The target is a thioredoxin family protein from a Myxococcales bacterium.

Target sequence: MRPREGETLSAMFDRMHGAAVAEDKRVLVMFSADWCEPCRHIDLELGNSHPASMIGDVRVLEIKEDDWVAAARMDEFNALRRRWEPVMGTYPLVVLLDAQGKRVDEMKEAAERLEAEGVAATLPVWLESSKKR

Starting binder sequence: NELTKEDILDQVREKVDYLEEQSKNIASKEAFLEFIDALIKYIEEKLKEGDFSEEDRKFLKKAIKRLKKIRKEVKQ

Here is the predicted structure of the unmutated complex.
Amino acid sequence: MRPREGETLSAMFDRMHGAAVAEDKRVLVMFSADWCEPCRHIDLELGNSHPASMIGDVRVLEIKEDDWVAAARMDEFNALRRRWEPVMGTYPLVVLLDAQGKRVDEMKEAAERLEAEGVAATLPVWLESSKKR
Amino acid sequence: NELTKEDILDQVREKVDYLEEQSKNIASKEAFLEFIDALIKYIEEKLKEGDFSEEDRKFLKKAIKRLKKIRKEVKQ
Repeated sequence: MRPREGETLSAMFDRMHGAAVAEDKRVLVMFSADWCEPCRHIDLELGNSHPASMIGDVRVLEIKEDDWVAAARMDEFNALRRRWEPVMGTYPLVVLLDAQGKRVDEMKEAAERLEAEGVAATLPVWLESSKKR
Repeated sequence: NELTKEDILDQVREKVDYLEEQSKNIASKEAFLEFIDALIKYIEEKLKEGDFSEEDRKFLKKAIKRLKKIRKEVKQ
């Protein structure tokens, strides 16, 4: 995910979210870090595609904290993430958004729900099941 | 979208707590150490820029010490 010259992370995200909505795609935003072991497992599932991957009709927008901290733009990372989760110590944070950019589902909650139904909690299974929500 | 002083203190506390908890379960030692160094630099810049109270400055300096300890333990 690359900002345009002078573009904040939030502005870049809004632009990319808007583009996905215009293409009739849902958006999954993922806040991750290279050092994060659970994040690595999700990255392998995504095939290491950056800045965006597709799972069915869902565009996955991954925002790696390492990149923003290294660029001295950590405040922008934290501000965007806080739109959907006030607690900063959750890694990864993976959120499914509606067309207005509101949180409609979250990966941990979805995994608990699917596991209670006896279903494997993988990204494809979750995102297909969430079409009804 | 600007963080308040309270937001900065909260994020530092939460990130350092998480990093301490996860220091034995990391995907990349190199990435972790680079992140620790970058976070220390971030806190140092906030100390230079901000008008934090003495109590808040003490907290931020202690957070740097905690991060340096984590860094030392992971390098071992």

All structures and outcomes below are predictions from a structural model, plausible but not confirmed by measurement.

The first mutant, L39K in the binder's second helix, is computed to be unfavorable relative to the starting design. Leucine rests against target M74, and lysine keeps that contact while adding a salt bridge to target E65. Elsewhere, binder Y18 shifts its packing from target G89 and Y91 to M88, and binder A31 leaves target D34. The new ion pair may not repay the cost of placing a charge beside a nonpolar side chain.

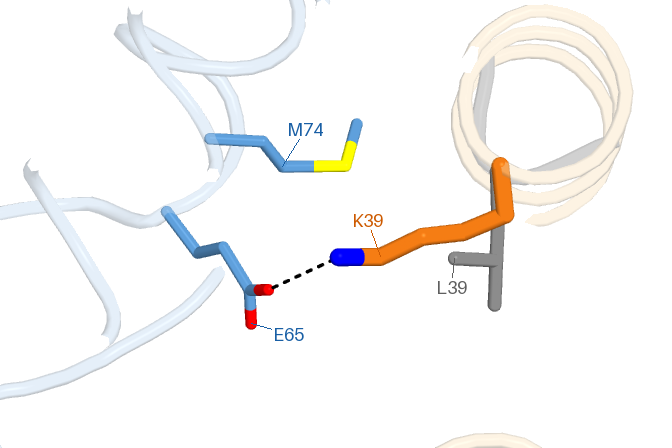
L39K is shown with the old side chain in gray, the new one in orange, and target E65 and M74 in blue. Throughout, dashed lines are the polar contacts of just the one model drawn; only those that persist from model to model count as bonds in the text.

L39I, at the same position, also comes out behind the starting design in the prediction. Isoleucine touches target V69 instead of M74, and binder K15 loses its hydrogen bond to target Y91. Taken together, the two mutants suggest that this position needs a side chain that is both nonpolar and shaped to reach M74.

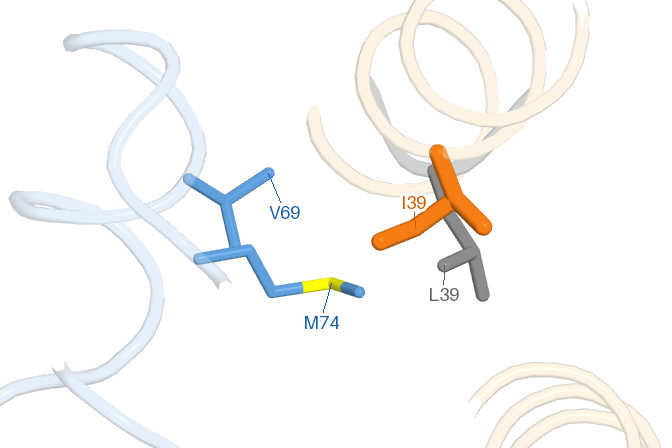
L39I is shown with target V69 and M74.

A27R, in the loop between the binder's first two helices, is computed to be about neutral. Alanine makes a backbone-to-backbone hydrogen bond with target W35 and lies against W35, E37 and R40. Arginine preserves all of this and adds a hydrogen bond to the backbone of target D34, but it brings its positive charge close to target R40. The gain and the repulsion may cancel, and the starting design remains the running best.

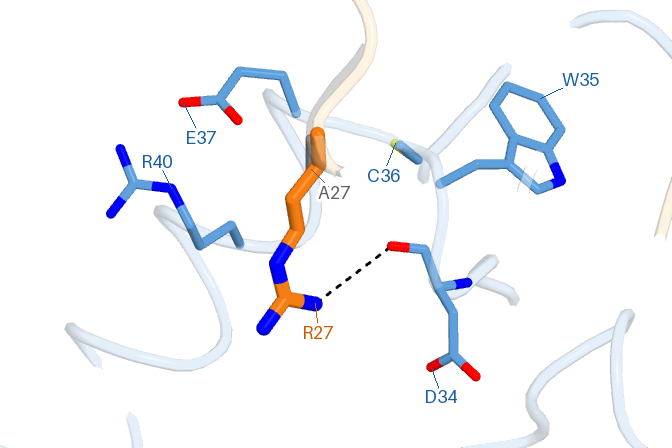
A27R is shown with target D34, W35, C36, E37 and R40.

The mutation E2S, near the binder's N terminus, comes out ahead in the prediction. Neither glutamate nor serine makes a lasting contact with the target, and the only change at the interface is the loss of the hydrogen bond from binder K15 to target Y91. The contacts do not explain the improvement. E2S is carried forward in the new running best.

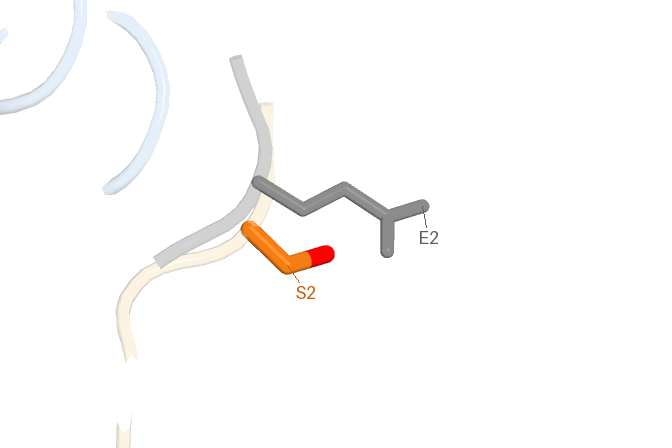
E2S is shown with no target residue near enough to be drawn.

Made on this new background, Y18F in the first helix is computed to be unfavorable. Tyrosine lies against target W35, G89 and Y91 and forms a hydrogen bond with the backbone of Y91. Phenylalanine keeps a ring against W35 and Y91 and exchanges G89 for target T90, but it has no hydroxyl and the hydrogen bond disappears. That bond probably helps to anchor the ring, so aromatic packing alone appears to be a poorer fit.

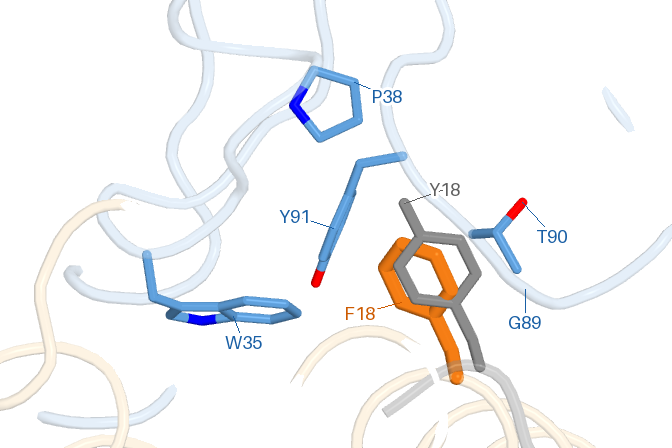
Y18F is shown with target W35, P38, G89, T90 and Y91.

With Y42H in the second helix, the binder falls far behind the running best in the prediction. Tyrosine covers target M74 and D75 and is hydrogen bonded to D75. Histidine retains the bond and the M74 contact but no longer packs against D75. In addition, binder L3 comes away from target D75 and N78, and binder K15 moves its hydrogen bond from target N78 to Y91. The larger ring seems to support this whole end of the interface.

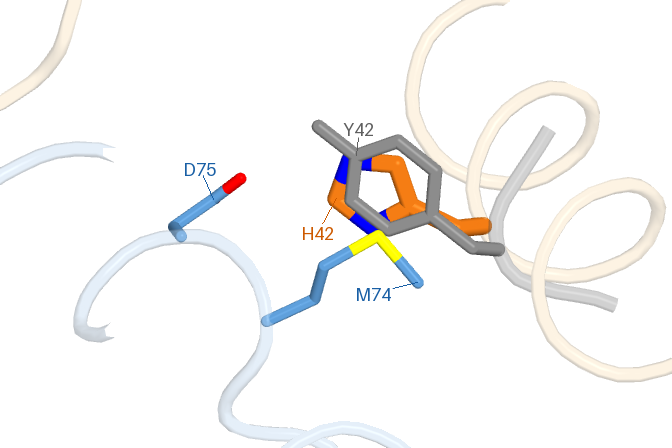
Y42H is shown with target M74 and D75.

The loop mutant A27L is computed to be strongly unfavorable. Leucine keeps alanine's backbone hydrogen bond to target W35 and its contacts with W35, E37 and R40, while binder F35 gains a contact with target M74. Nothing in these contacts accounts for the penalty. Size alone is an unlikely cause, because arginine is tolerated, but a side chain that branches nearer the backbone may be harder to accommodate.

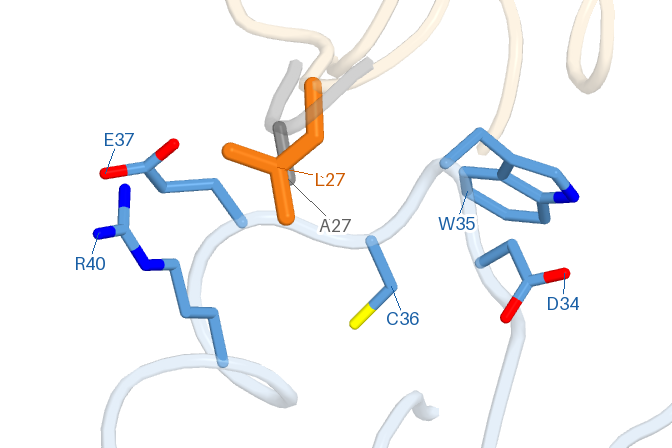
A27L is shown with target D34, W35, C36, E37 and R40.

L3Q, just before the first helix, comes out far behind in the prediction. Leucine sits against target D75 and N78, whereas glutamine only grazes D75 and R82. The salt bridge between binder D7 and target R82 is also lost, as is the hydrogen bond between binder K15 and target N78. Even polar residues offer carbon atoms to pack against, and leucine may use that surface to hold the start of the helix in place.

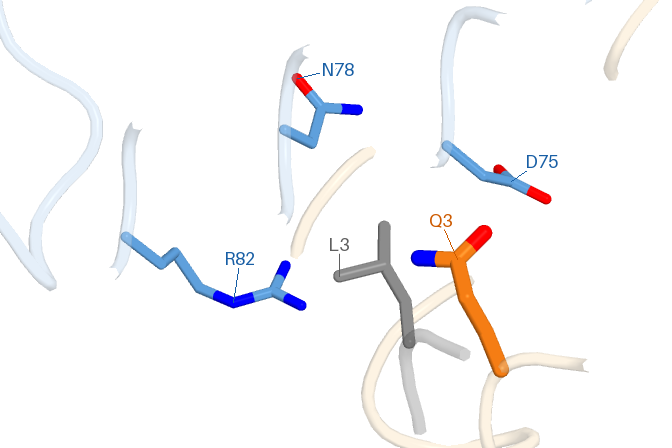
L3Q is shown with target D75, N78 and R82.

In the connecting loop, N25L is computed to be very unfavorable. Asparagine lies against target E37, but leucine hardly reaches it, and no other contact changes. A likely interpretation is that a polar amide suits the neighborhood of a carboxylate, while leucine is left with exposed nonpolar surface and little to bury it against.

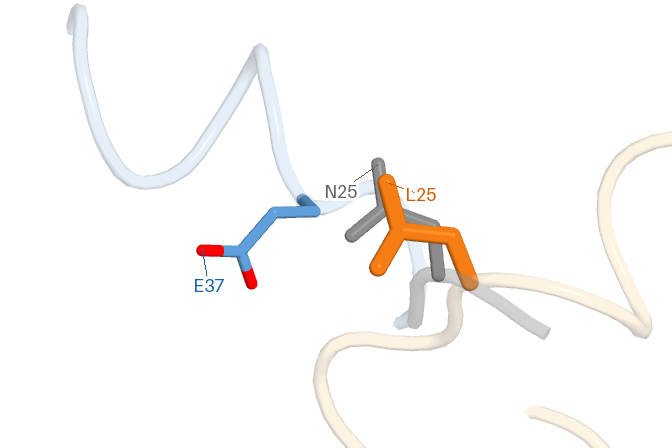
N25L is shown with target E37.

One residue along, I26Y comes out about level with the running best in the prediction. Isoleucine and tyrosine each make only glancing contact with target W35 and E37. A side chain so little involved in the interface can plausibly change size and polarity without much consequence. The mutation is not carried forward.

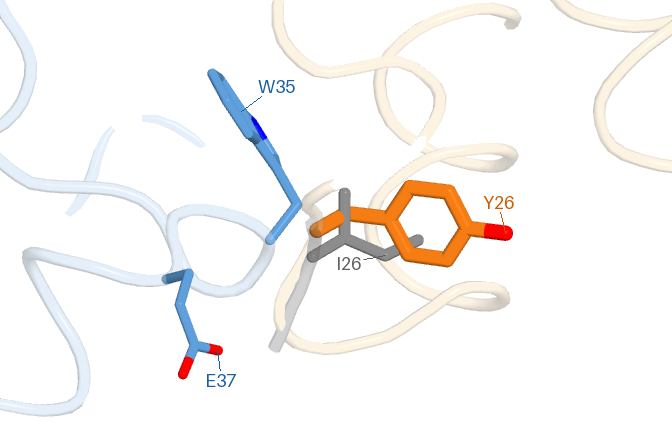
I26Y is shown with target W35 and E37.

The mutant A27N is computed to be unfavorable by a wide margin. Asparagine retains the contacts that alanine makes and adds hydrogen bonds to the backbone of target D34 and C36, so the contacts alone would suggest a gain. However, an amide must give up its bonds to water to form new ones. Asparagine also branches at the same carbon as leucine, which supports the inference that this shape fits the loop poorly.

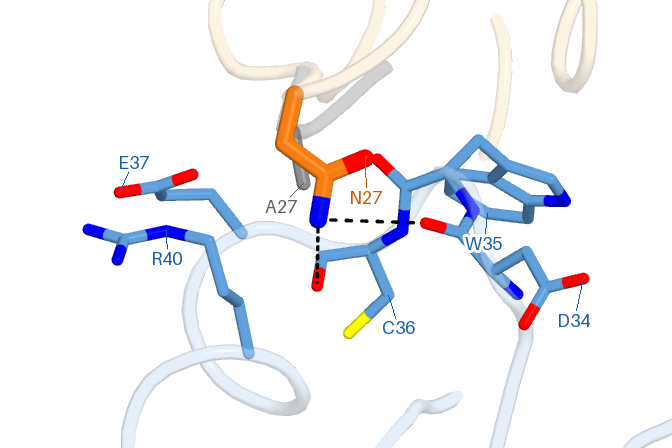
A27N is shown with target D34, W35, C36, E37 and R40.

A31M, early in the second helix, leaves the binder far behind in the prediction. Alanine fits against both D34 and W35 of the target, while methionine touches only D34. At the other end of the interface, binder L3 loses contact with target N78. There may be room for little more than a methyl group here, so that a longer side chain disturbs the seating of the binder.

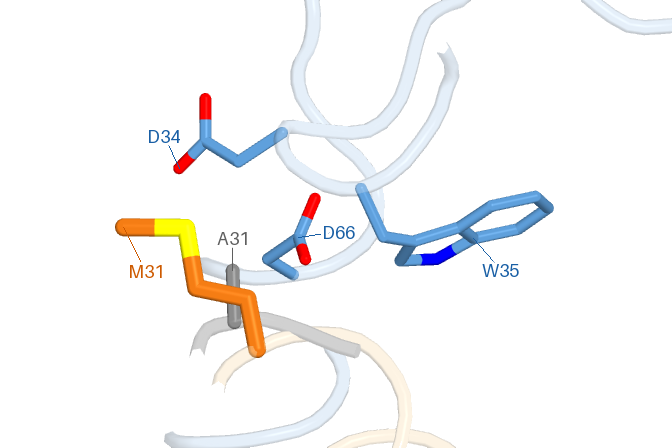
A31M is shown with target D34, W35 and D66.

Back in the loop, A27E is computed to be unfavorable. Glutamate keeps the backbone hydrogen bond to target W35 and forms a salt bridge with target R40, but it stops packing against target E37 and brings a like charge near it. With an acidic and a basic target residue close together, either charge at binder position 27 meets some repulsion. Glutamate and arginine may fare better than leucine and asparagine because their longer, flexible chains carry the bulk farther from the backbone.

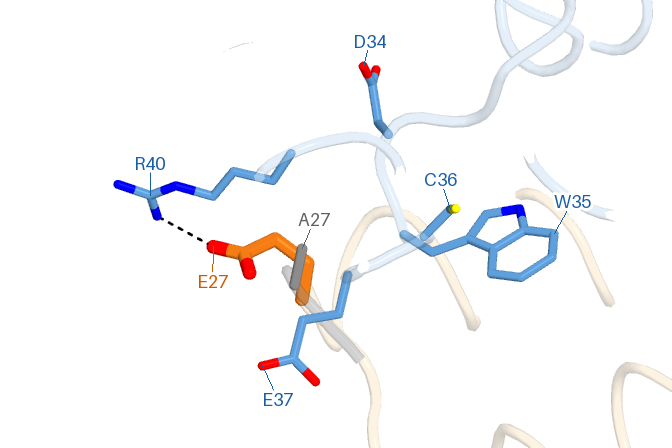
A27E is shown with target D34, W35, C36, E37 and R40.

The prediction places L3N behind the running best. Asparagine forms a hydrogen bond with target D75 but gives up leucine's packing against D75 and N78. The new bond may explain why the penalty is smaller than with glutamine. Both amides nevertheless point to nonpolar packing as the more useful contribution from this position.

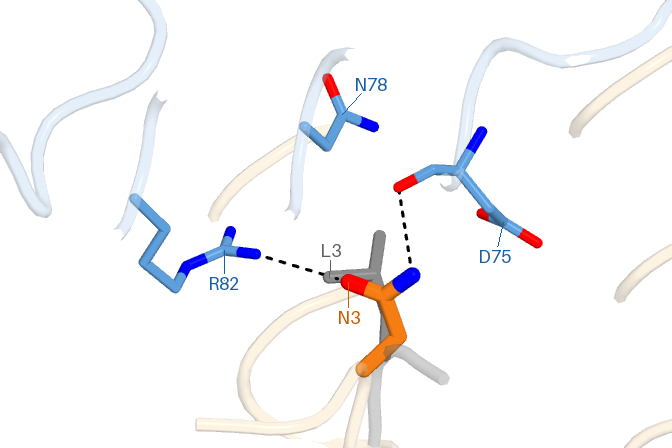
L3N is shown with target D75, N78 and R82.

L19I, in the first helix, is computed to be strongly unfavorable. Both isomers touch target W35, and the only other change is a new contact between binder Y18 and target T90, so the contacts offer no clear cause. Isoleucine branches at its beta carbon, which generally suits a helix less well and may also alter the fit against the tryptophan ring.

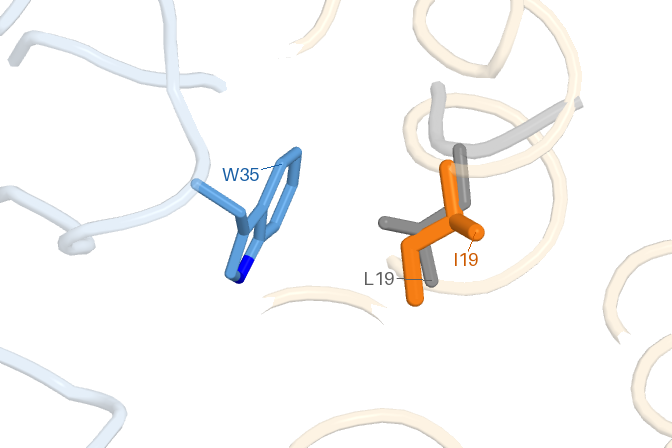
L19I is shown with target W35.

At the end of the connecting loop, S28T comes out far behind in the prediction. Serine and threonine both merely brush target D34 and W35, although farther away binder Q11 loses contact with target M88. The local contacts do not explain so large an effect. One possibility is that the added methyl group disturbs the turn into the second helix.

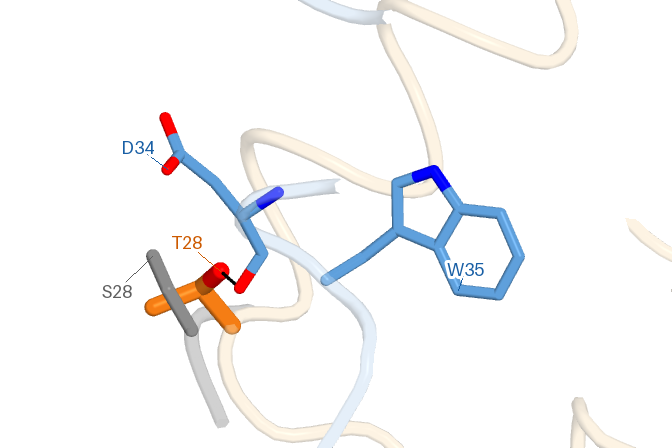
S28T is shown with target D34 and W35.

E14N, in the first helix, is computed to be favorable. Glutamate lies against target V87 and is hydrogen bonded to the backbone of target M88. Asparagine keeps a bond to that backbone and rests against target G89 instead. Binder K15 gains packing against target G89 and Y91, and binder Q22 against target W35, while binder Y18 loses target G89 and binder A27 loses target R40. The shorter, neutral side chain may let the helix settle more snugly against this target loop. E14N joins E2S in the running best.

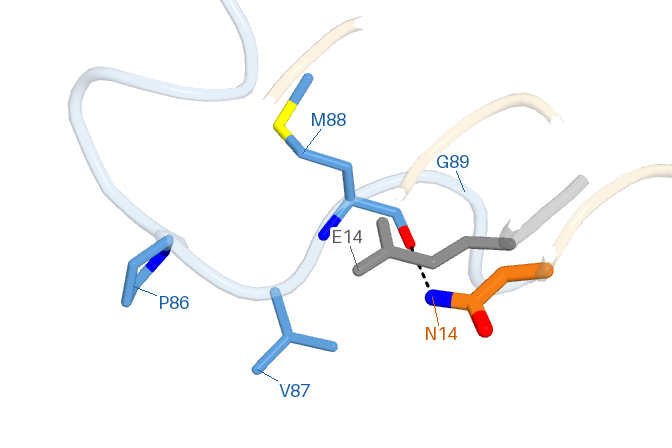
E14N is shown with target P86, V87, M88 and G89.

One helical turn earlier, Q11M leaves the prediction essentially unchanged from this new running best. Glutamine forms a hydrogen bond with target N78 and touches target M88, whereas methionine packs against both. Binder K15 trades packing for a hydrogen bond at target Y91, binder A27 regains target R40, and binder Q22 loses a hydrogen bond to the backbone of target E37. These exchanges appear to balance, and glutamine is retained.

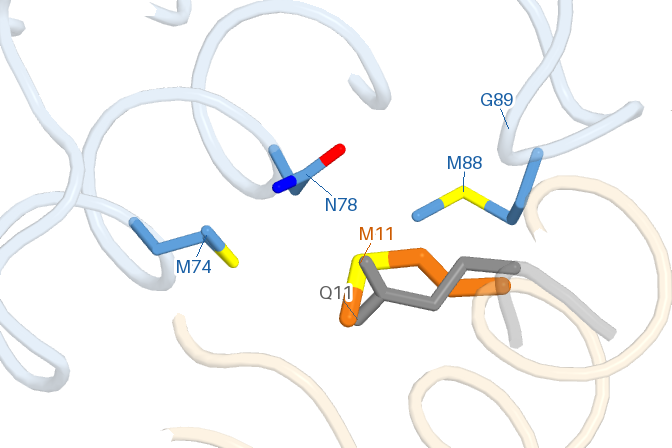
Q11M is shown with target M74, N78, M88 and G89.

The mutation F35Y, in the second helix, comes out far behind in the prediction. Phenylalanine sits among target W35, E65, V69 and M74. Tyrosine adds a hydrogen bond to E65 but loses M74, and binder Q22 loses both its packing against target W35 and its bond to the backbone of target E37. The hydroxyl may be costly to bury in this largely nonpolar site, or it may draw the ring out of position.

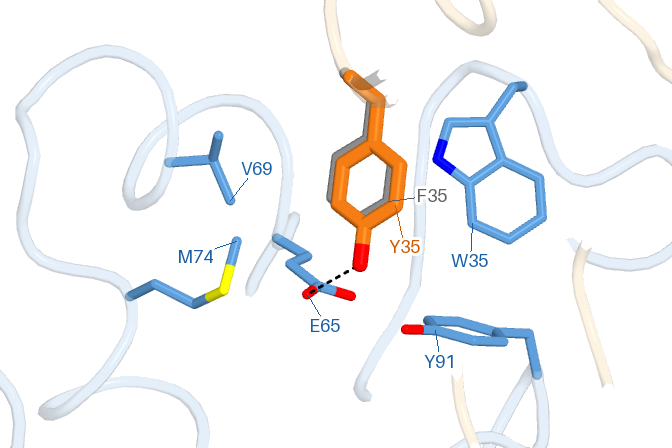
F35Y is shown with target W35, E65, V69, M74 and Y91.

The best design overall carries E2S and E14N. It comes out far ahead of the starting design in the prediction, and its interface is modelled with confidence.

Final binder sequence: NSLTKEDILDQVRNKVDYLEEQSKNIASKEAFLEFIDALIKYIEEKLKEGDFSEEDRKFLKKAIKRLKKIRKEVKQ

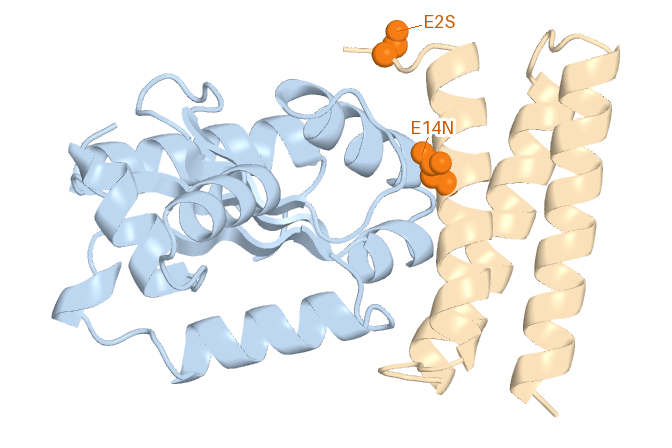
The final complex is shown with the target in pale blue, the binder in pale orange, and the side chains changed by E2S and E14N as orange spheres.

The predictions favor a binder that covers target W35, V69 and M74 with closely fitting nonpolar side chains. Binder Y18, L19, F32 and F35 gather around W35, while binder F35, A38, L39 and Y42 cover the patch formed by V69 and M74. Exact shape appears to matter: leucine is preferred to isoleucine at positions 19 and 39, and phenylalanine to tyrosine at 35. Tyrosine is favored at 18 and 42, where it combines packing with a hydrogen bond, to the backbone of target Y91 and to target D75 respectively.

Around this core, the favored design pairs binder D7, K15 and K46 with the opposite charges of target R82, E65 and D75. It keeps leucine at binder position 3 against target D75 and N78, and places a short, neutral amide at 14 beside the backbone of target M88. Glutamine and methionine serve about equally at 11, and serine is preferred to glutamate at 2 for reasons the contacts do not reveal. In and beside the binder's connecting loop, the predictions favor the compact residues N25, A27, S28 and A31, with the backbone of A27 bonded to that of target W35. Tyrosine at 26 and arginine at 27 are tolerated without benefit.

The predictions weigh against amides at binder position 3, leucine at 25, leucine or asparagine at 27, and added bulk at 28 or 31. They also caution against choosing a residue just because it offers another hydrogen bond or salt bridge, since L39K, A27N, A27E, L3N and F35Y each add such an interaction and are all computed to be unfavorable.